Minibinder mutations against primosomal replication protein N

Target, primosomal replication protein N from a Gammaproteobacteria bacterium: MAPGPRGVDQRAEDPQCNELVLTGQLLKPAEIRTTPAGIPIARFVLVHRSRRREAGQMREVECRMSVIASGEALTAGIAGWSPGTRLQVKGFLSRAGYRAPDMRVELHALNIQQR

Starting binder, 94 residues: SEELRELFDKLLDRLSSIDSEELRWWAILLRENLKYLINKYGSEEVAERIRKSGGEEAVEKLNEMSDEELREFFSKNGYEFMEELIRAFREASQ

Modelled complex:
């Protein structure tokens, strides 16, 4: 989403804003692994579909977003989700790795709600 | 502590960037393991104990490996490597 001249960039009175809210359906069962310290980490993909007005025209939107969730609070119950489960994830974006293409990002979850 | 942080950051970035799903997982797991240690003991203490246990040299060696050598190392030793980091703190705390 590109902000207008007075939109999101002007709202960056907090210059370090990085917040994303995305709804979608679980593509495949989540992968879950646990660190030696006992911290569970889940990785999954959300498939988002919607219609949006852009420059005065309606368009269909589809994207797939890789999500990372860490800790027992965020990962509780994820193993029980089947493909197609509807989710809302709130969090922030980060690049997948230093050598990854700049456009490859992941959504780091701060809140997950089943819809 | 600055040098050690840079060494780990370099390793984590590299693991995340290699086209290998398993190495991406190891980057995620190692990062969370380090966050646990830092949260529990503080960043200066973590740096000191890792240095005293030889962990700085271990990470330097990993940073010099090829992509294939890294895959092999973490496939065989990933959890043990992370567990040894935690053990260094338990032993030093006694």
């Amino acid at each position: 989403m590109a902000p207008g001249p007075r939109g999101v960039d002007q709202r960056a009175e907090d210059p370090q804003c990085n917040e994303l809210v995305l709804t979608g359906q679980l593509l495949k069962p989540a992968e879950i692994r646990t660190t030696p310290a006992g911290i569970p980490i889940a990785r999954f993909v959300l498939v988002h579909r919607s219609r949006r007005r852009e420059a005065g025209q309606m368009r269909e939107v589809e994207c797939r977003m890789s999500v990372i969730a860490s800790g027992e609070a965020l990962t509780a119950g994820i193993a029980g989700w089947s493909p197609g489960t509807r989710l809302q994830v709130k969090g922030f974006l980060s690049r997948a790795g230093y050598r990854a293409p700049d456009m490859r990002v992941e959504l780091h979850a701060l809140n997950i709600q089943q819809r | 502590s600055e040098e050690l942080r840079e060494l780990f950051d370099k390793l984590l970035d590299r693991l995340s960037s290699i086209d290998s799903e398993e190495l991406r997982w190891w980057a995620i797991l190692l990062r969370e393991n380090l966050k646990y240690l830092i949260n529990k003991y503080g960043s200066e203490e973590v740096a000191e104990r890792i240095r005293k246990s030889g962990g700085e040299e271990a990470v330097e060696k990993l940073n010099e490996m090829s992509d294939e050598e890294l895959r092999e190392f973490f496939s065989k030793n990933g959890y043990e490597f992370m567990e040894e980091l935690i053990r260094a703190f338990r032993e030093a705390s006694q």

The site is a patch of target strands, including Glu31, Arg33, Thr35, Ile41, Arg43 and Ile68, bordered by loops that carry Pro36, Ala37 and Tyr98. Binder helix 2 lies across the strands, helix 5 rests on target Pro36, and helix 1 reaches target Tyr98. All structures here are generated by a model, and all effects on binding are predicted from them, not measured. Each step mutates the parent sequence, meaning the best design so far, and is compared with it.

Step 1. Trp25Met gives far lower predicted affinity. In the parent, binder Trp25 on helix 2 hydrogen-bonds to target Glu31 and packs against target Glu31, Ile32, Arg33, Ile41 and Arg43. The variant has no reliable bound arrangement. Methionine is hydrophobic but has neither the broad indole face nor its NH donor, and the loss of either could matter. The starting binder remains the parent.

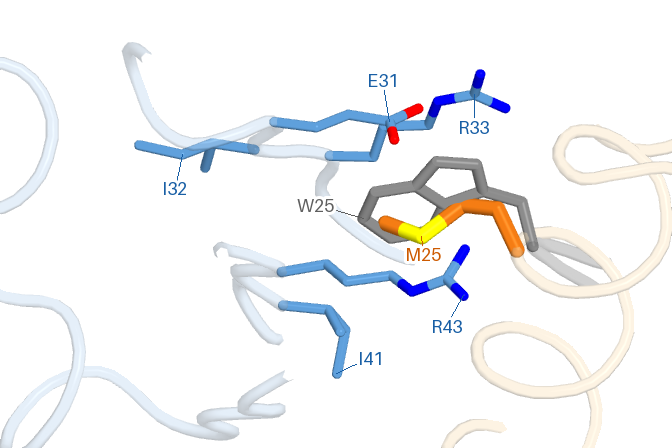
Trp25Met near target Glu31, Arg33, Ile41 and Arg43, with the old side chain gray, the new one orange and target residues blue. In every panel, a dashed line is a polar contact in that particular model; only those that persist from model to model count as bonds in the text.

Step 2. With Glu32Lys + Met82Ala, predicted affinity is lower. Binder Lys32 keeps the glutamate's packing on target Ile41 and adds packing and a hydrogen bond with target Ser70, while Ala82 on helix 5 still touches target Pro36. Binder Asn33 and Arg90 also gain hydrogen bonds, but binder Ile28 loses target Ile41 and binder Glu83 loses target Pro36. The extra polar contacts may not make up for the weaker packing, though neither mutation can be blamed alone. Both are dropped.

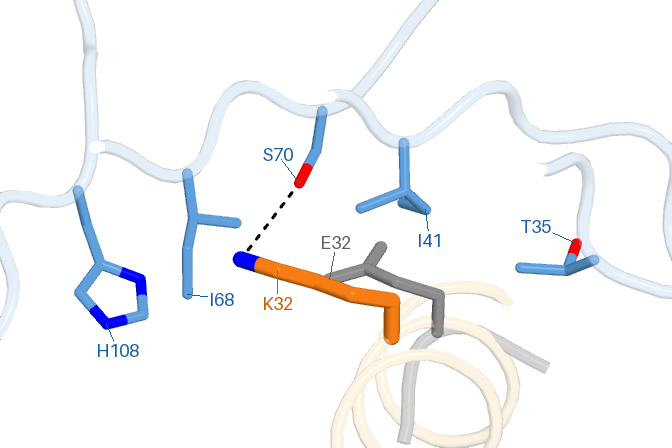
Glu32Lys beside target Thr35, Ile41, Ile68 and Ser70.

Step 3. Glu22Asp + Met82Ser lowers predicted affinity. The shorter acid at binder position 22 preserves the salt bridge to target Arg33, and Ser82 still meets target Pro36. Binder Asn33 gains a hydrogen bond to target Thr35, while binder Trp25 and Ile28 lose their packing on target Ile32 and Ile41, respectively. As in step 2, a smaller residue at 82 accompanies looser helix 2 packing. This suggests that methionine helps seat the binder, although it is never changed alone. The parent is unchanged.

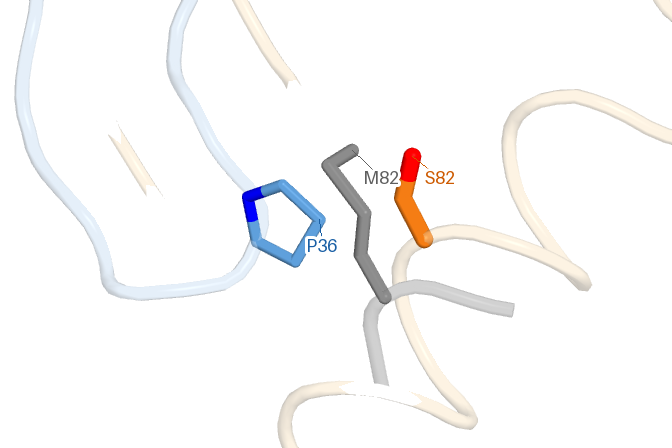
Met82Ser next to target Pro36.

Step 4. Predicted affinity is far lower for Trp25His + Asn33Val, and the complex cannot be modelled with confidence. Histidine keeps an aromatic ring and a possible donor but covers much less surface than tryptophan. Valine removes the amide of binder Asn33, which only grazes target Thr35, Pro36 and Ala37 in the parent. Given step 1, the loss of Trp25 may be enough to explain the result. Neither mutation is kept.

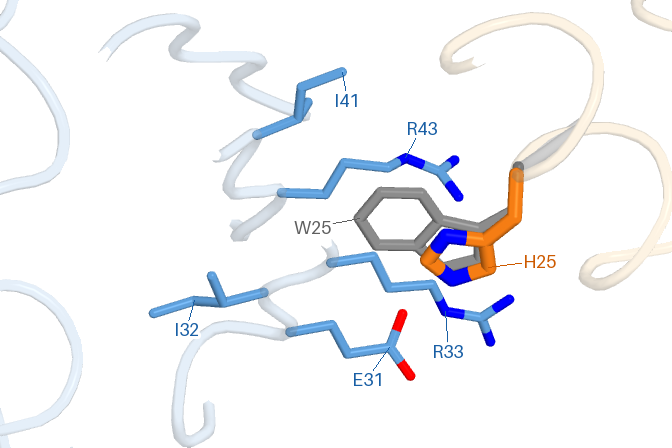
Trp25His, overlaid on the parent pose, with target Glu31, Arg33, Ile41 and Arg43.

Step 5. Glu21Ala on its own has lower predicted affinity. Binder Glu21, on helix 2, forms a salt bridge with target Arg43 while sitting close to the like charge of target Glu31. Alanine makes no consistent contact with the target. Removing the possible repulsion apparently does not repay the lost interaction with the arginine, and the mutation is discarded.

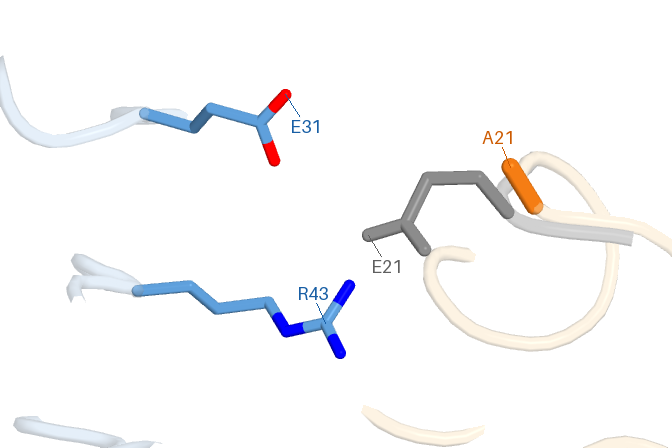
Glu21Ala facing target Glu31 and Arg43.

Step 6. Leu29Tyr leaves predicted affinity far lower. Binder Leu29 lies one helical turn beyond Trp25 and packs against target Arg33 and Thr35. With tyrosine there, no dependable binding mode emerges. A plausible reading is that the longer, rigid ring and its hydroxyl do not fit a space suited to a compact aliphatic group. The parent keeps its leucine.

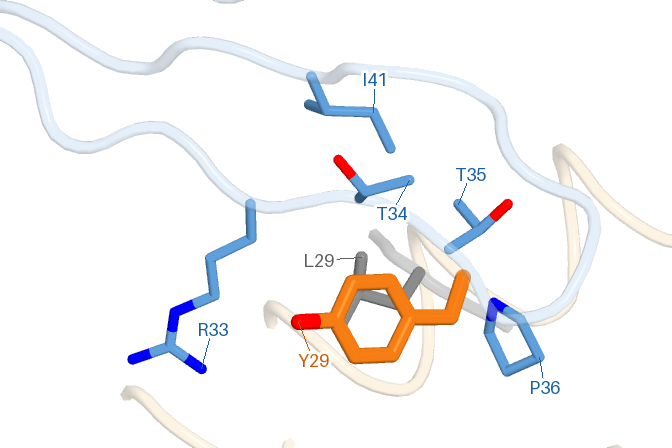
Leu29Tyr among target Arg33, Thr34, Thr35 and Ile41.

Step 7. For Ser17Asp + Trp25Glu, predicted affinity is far lower, and the binder's placement is uncertain. In the parent, Ser17 on helix 1 hydrogen-bonds to the backbone of target Tyr98, a bond that aspartate may not reproduce. Glutamate at 25 gives up the indole's packing and would put a negative charge near target Glu31. The two effects cannot be separated, and the pair is set aside.

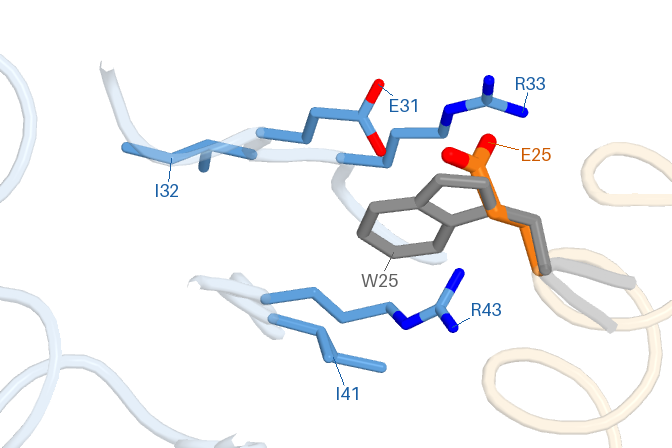
Trp25Glu, overlaid on the parent pose, near target Glu31, Arg33 and Arg43.

Step 8. Asn33Gln + Ile50Val gives higher predicted affinity. Where binder Asn33 only brushes the target, Gln33 packs on target Thr35, Pro36 and Ala37 and hydrogen-bonds to the Ala37 backbone. Binder Met82 also picks up target Thr35. One extra methylene seems to bring the amide within reach of the loop. Position 50, on helix 3, stays out of steady contact with either side chain, so Gln33 is the likelier contributor, though it is not tested alone. The double mutant becomes the parent sequence.

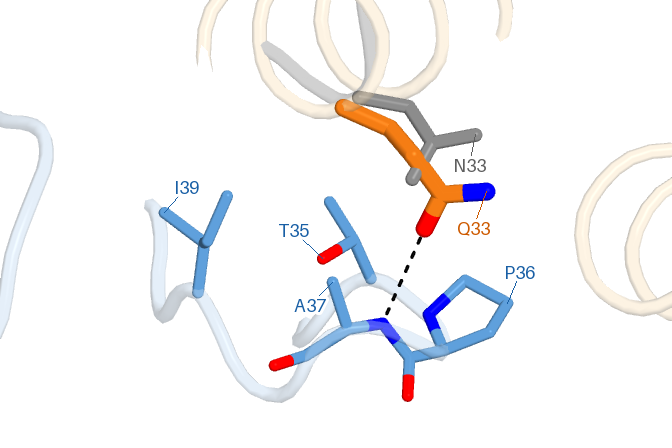
Asn33Gln beside target Thr35, Pro36, Ala37 and Ile39.

Step 9. Predicted affinity is higher with Glu21Tyr. The binder gives up its salt bridge to target Arg43, but the tyrosine packs against both target Arg43 and Glu31 and hydrogen-bonds to Glu31. An aromatic ring can lie along these long side chains while its hydroxyl donates to the carboxylate. Together with step 5, this suggests that the benefit comes from new contacts more than from removing the charge. Elsewhere, binder Asp13 and Ser16 gain hydrogen bonds to the backbone of target Tyr98 and Ala96, respectively, and binder Arg24 packs on Ala96. Tyr21 joins the parent sequence.

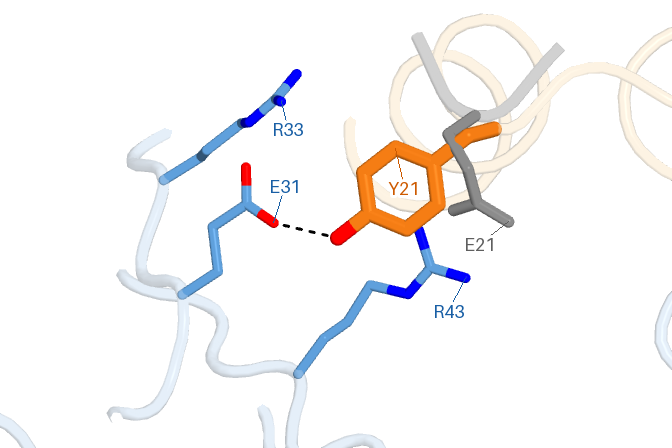
Glu21Tyr with target Glu31, Arg33 and Arg43.

Step 10. Ile28Trp + Ile86Leu has far lower predicted affinity and yields no trustworthy complex. In the parent, binder Ile28 sits against target Ile41, Arg43 and Ile68, and binder Ile86 on helix 5 covers target Pro36 and Ala37. Tryptophan probably overfills the first patch, whereas leucine changes shape without adding size. That makes Trp28 the stronger suspect, without proving it. Both isoleucines stay.

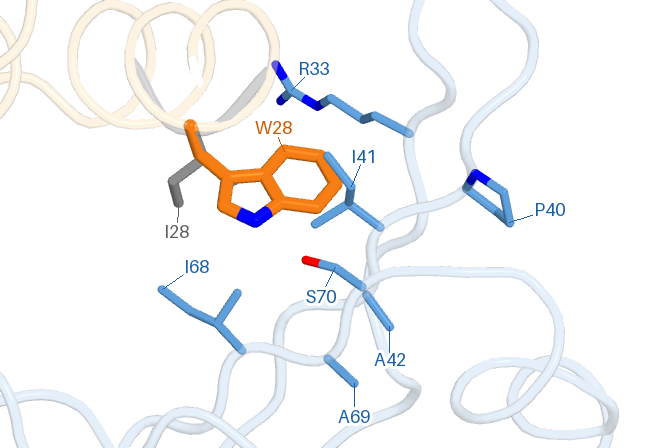
Ile28Trp, overlaid on the parent pose, near target Ile41, Ile68 and Ser70.

Step 11. Under Tyr21Lys + Leu29Met, predicted affinity comes out lower. Binder Lys21 forms a salt bridge with target Glu31 but loses the ring's packing on target Glu31 and Arg43. Binder Met29 keeps target Arg33 and Thr35 and adds Ile41, and binder Trp25 regains target Ile32. However, the two helix 1 hydrogen bonds gained in step 9 disappear. Losing the tyrosine is a reasonable explanation, but a cost from methionine cannot be excluded. Neither mutation is carried forward.

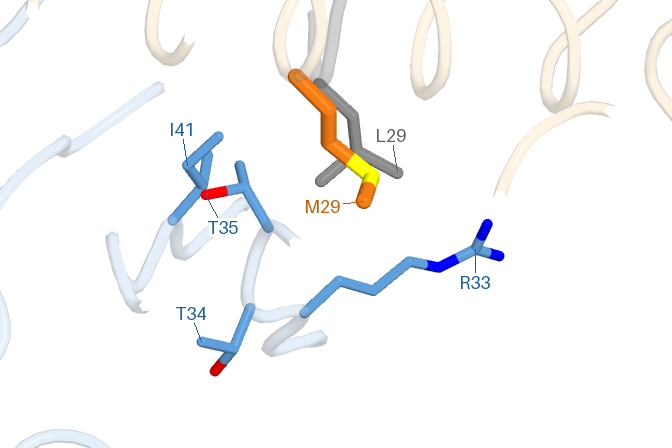
Leu29Met against target Arg33, Thr34, Thr35 and Ile41.

Step 12. Arg24Glu + Leu29Lys results in far lower predicted affinity, with no well-defined pose. Binder Arg24, on helix 2, packs on target Ala96 and forms a salt bridge with target Glu106, despite lying near target Arg43. Glutamate might suit Arg43 but would face a like charge in Glu106. Lysine at 29 would replace nonpolar packing with a positive charge beside target Arg33. Either clash of charges could be responsible, and the parent stands.

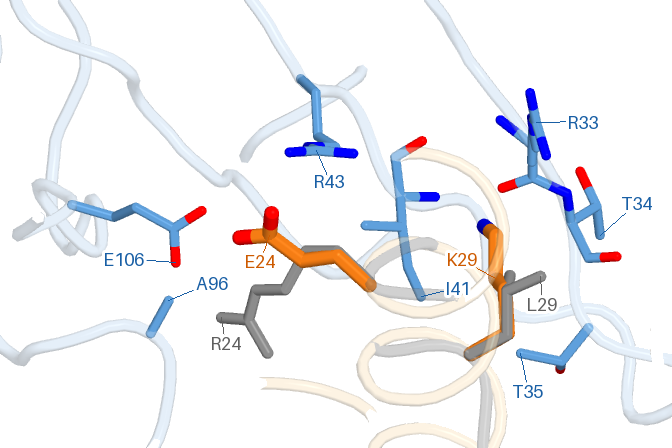
Arg24Glu + Leu29Lys, overlaid on the parent pose, with target Arg33, Thr35, Arg43, Ala96 and Glu106.

Step 13. Predicted affinity is far lower for Trp25Leu + Tyr36Lys, and the model finds no convincing way to place the binder. Leucine, like methionine, offers no ring and no donor for target Glu31. Lysine removes the aromatic surface that binder Tyr36, further along helix 2, lays on target Ala37 and Ile39. Because Trp25 changes too, the step says little about position 36 itself. The variant is dropped.

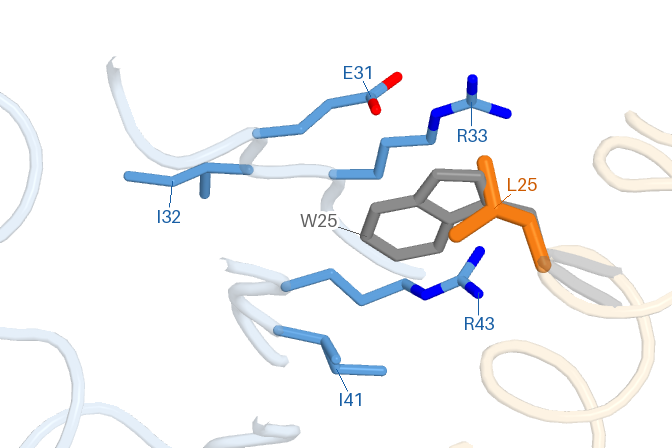
Trp25Leu, overlaid on the parent pose, among target Glu31, Arg33, Ile41 and Arg43.

Step 14. With Arg24Leu + Trp25Lys, predicted affinity is far lower, and the binding mode is unresolved. Leucine at binder position 24 cannot keep the salt bridge to target Glu106. Lysine at 25 could in principle pair with target Glu31, but it would put a narrow, positively charged chain near target Arg33 and Arg43 in place of a flat ring. Both changes may contribute, and neither is retained.

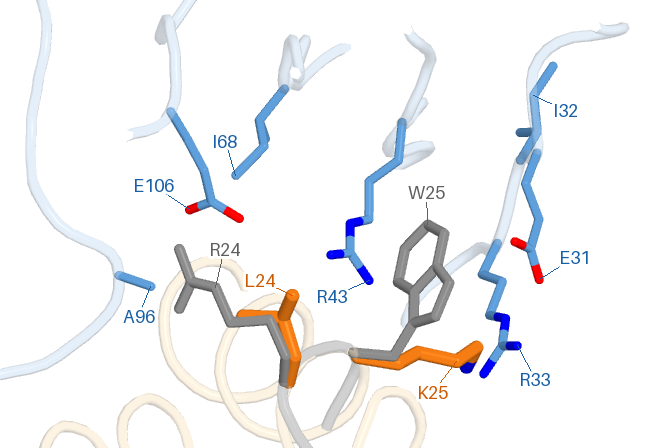
Arg24Leu + Trp25Lys, overlaid on the parent pose, with target Glu31, Arg33, Arg43, Ala96 and Glu106.

Step 15. Trp25Met, now made in the parent carrying Tyr21, Gln33 and Val50, gives far lower predicted affinity. Binder Trp25 here still hydrogen-bonds to target Glu31 and packs on target Glu31, Arg33, Ile41 and Arg43. As in step 1, the methionine variant has no credible bound structure. The contacts added in steps 8 and 9 apparently cannot stand in for the indole, so Trp25 stays.

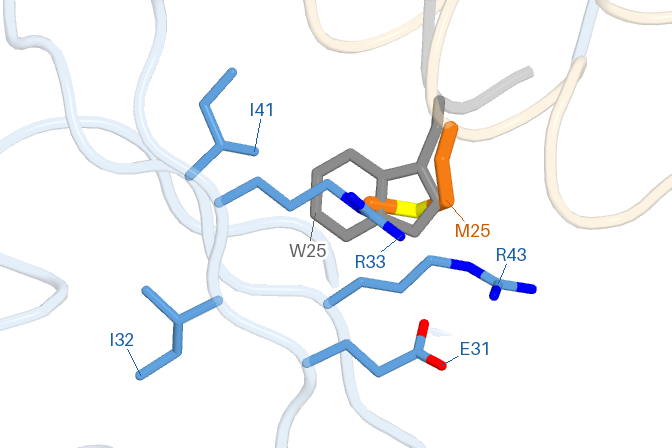
Trp25Met beside target Glu31, Arg33, Ile41 and Arg43.

Step 16. Ser53Asp + Asn63Glu gives higher predicted affinity. These binder positions lie on helices 3 and 4, and neither makes steady contact with the target before or after mutation. At the interface, binder Gln33 loses its packing on target Pro36, and binder Met82 loses target Thr35. The contacts do not explain the gain. Two added negative charges might complement the arginine-rich site from a distance, but that is conjecture. Both mutations are kept.

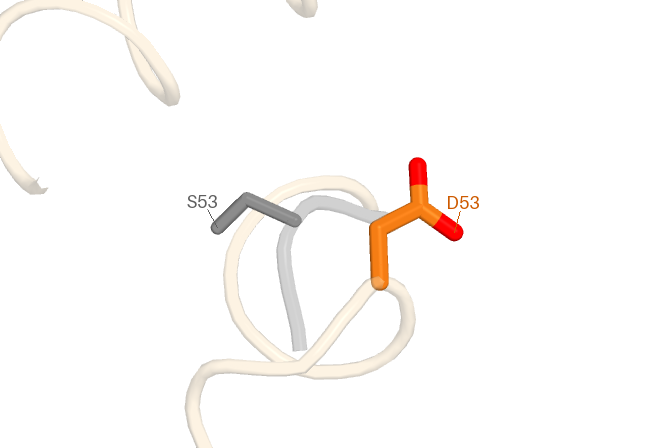
Ser53Asp, with the earlier binder overlaid on the new pose and no target residue near enough to draw.

The best design overall is the product of step 16, which carries Glu21Tyr + Asn33Gln + Ile50Val + Ser53Asp + Asn63Glu. Its predicted affinity is far higher than that of the starting binder, and its interface is modelled with confidence.

Final binder: SEELRELFDKLLDRLSSIDSYELRWWAILLREQLKYLINKYGSEEVAERVRKDGGEEAVEKLEEMSDEELREFFSKNGYEFMEELIRAFREASQ

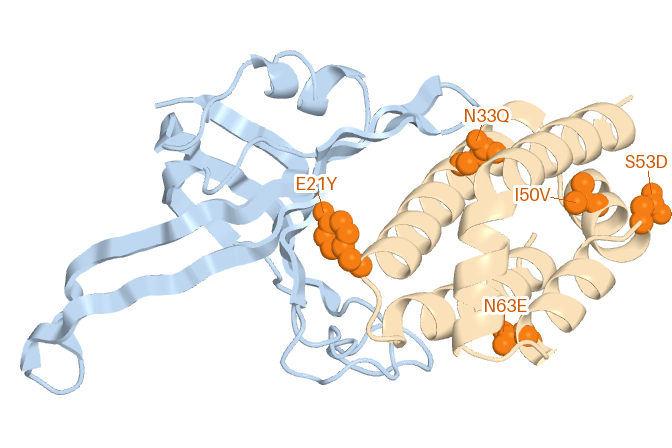
The whole final complex, with the target pale blue, the binder pale orange and the side chains that differ from the start shown as orange spheres.

The predictions favor a binder that lays helix 2 across the target strands, with tryptophan at position 25 supplying a broad ring and a donor for target Glu31. Beside it, they favor tyrosine at 21 to cover target Glu31 and Arg43. Compact aliphatic residues suit positions 28 and 29, with isoleucine against target Ile41 and Ile68 and leucine against target Arg33 and Thr35. Glutamine at 33 reaches target Thr35 and the Ala37 backbone.

Around this core, the favored design pairs binder Glu22 with target Arg33 and binder Arg24 with target Glu106. Binder Tyr36 covers target Ala37 and Ile39, while Tyr79, Met82, Glu83 and Ile86 on helix 5 surround target Pro36. On helix 1, Asp13, Ser16 and Ser17 hydrogen-bond to the backbone of the target loop from Ala96 to Ala100. Support for these outer positions comes only from modelled contacts and paired mutations.

The predictions argue most clearly against replacing Trp25, placing tyrosine at 29 or cutting position 21 back to alanine. More tentatively, they disfavor a bulky residue at 28, a small one at 82, lysine at 21 or 29, and the loss of Arg24. An added salt bridge or hydrogen bond is no assurance of higher predicted affinity here when packing is lost along with it.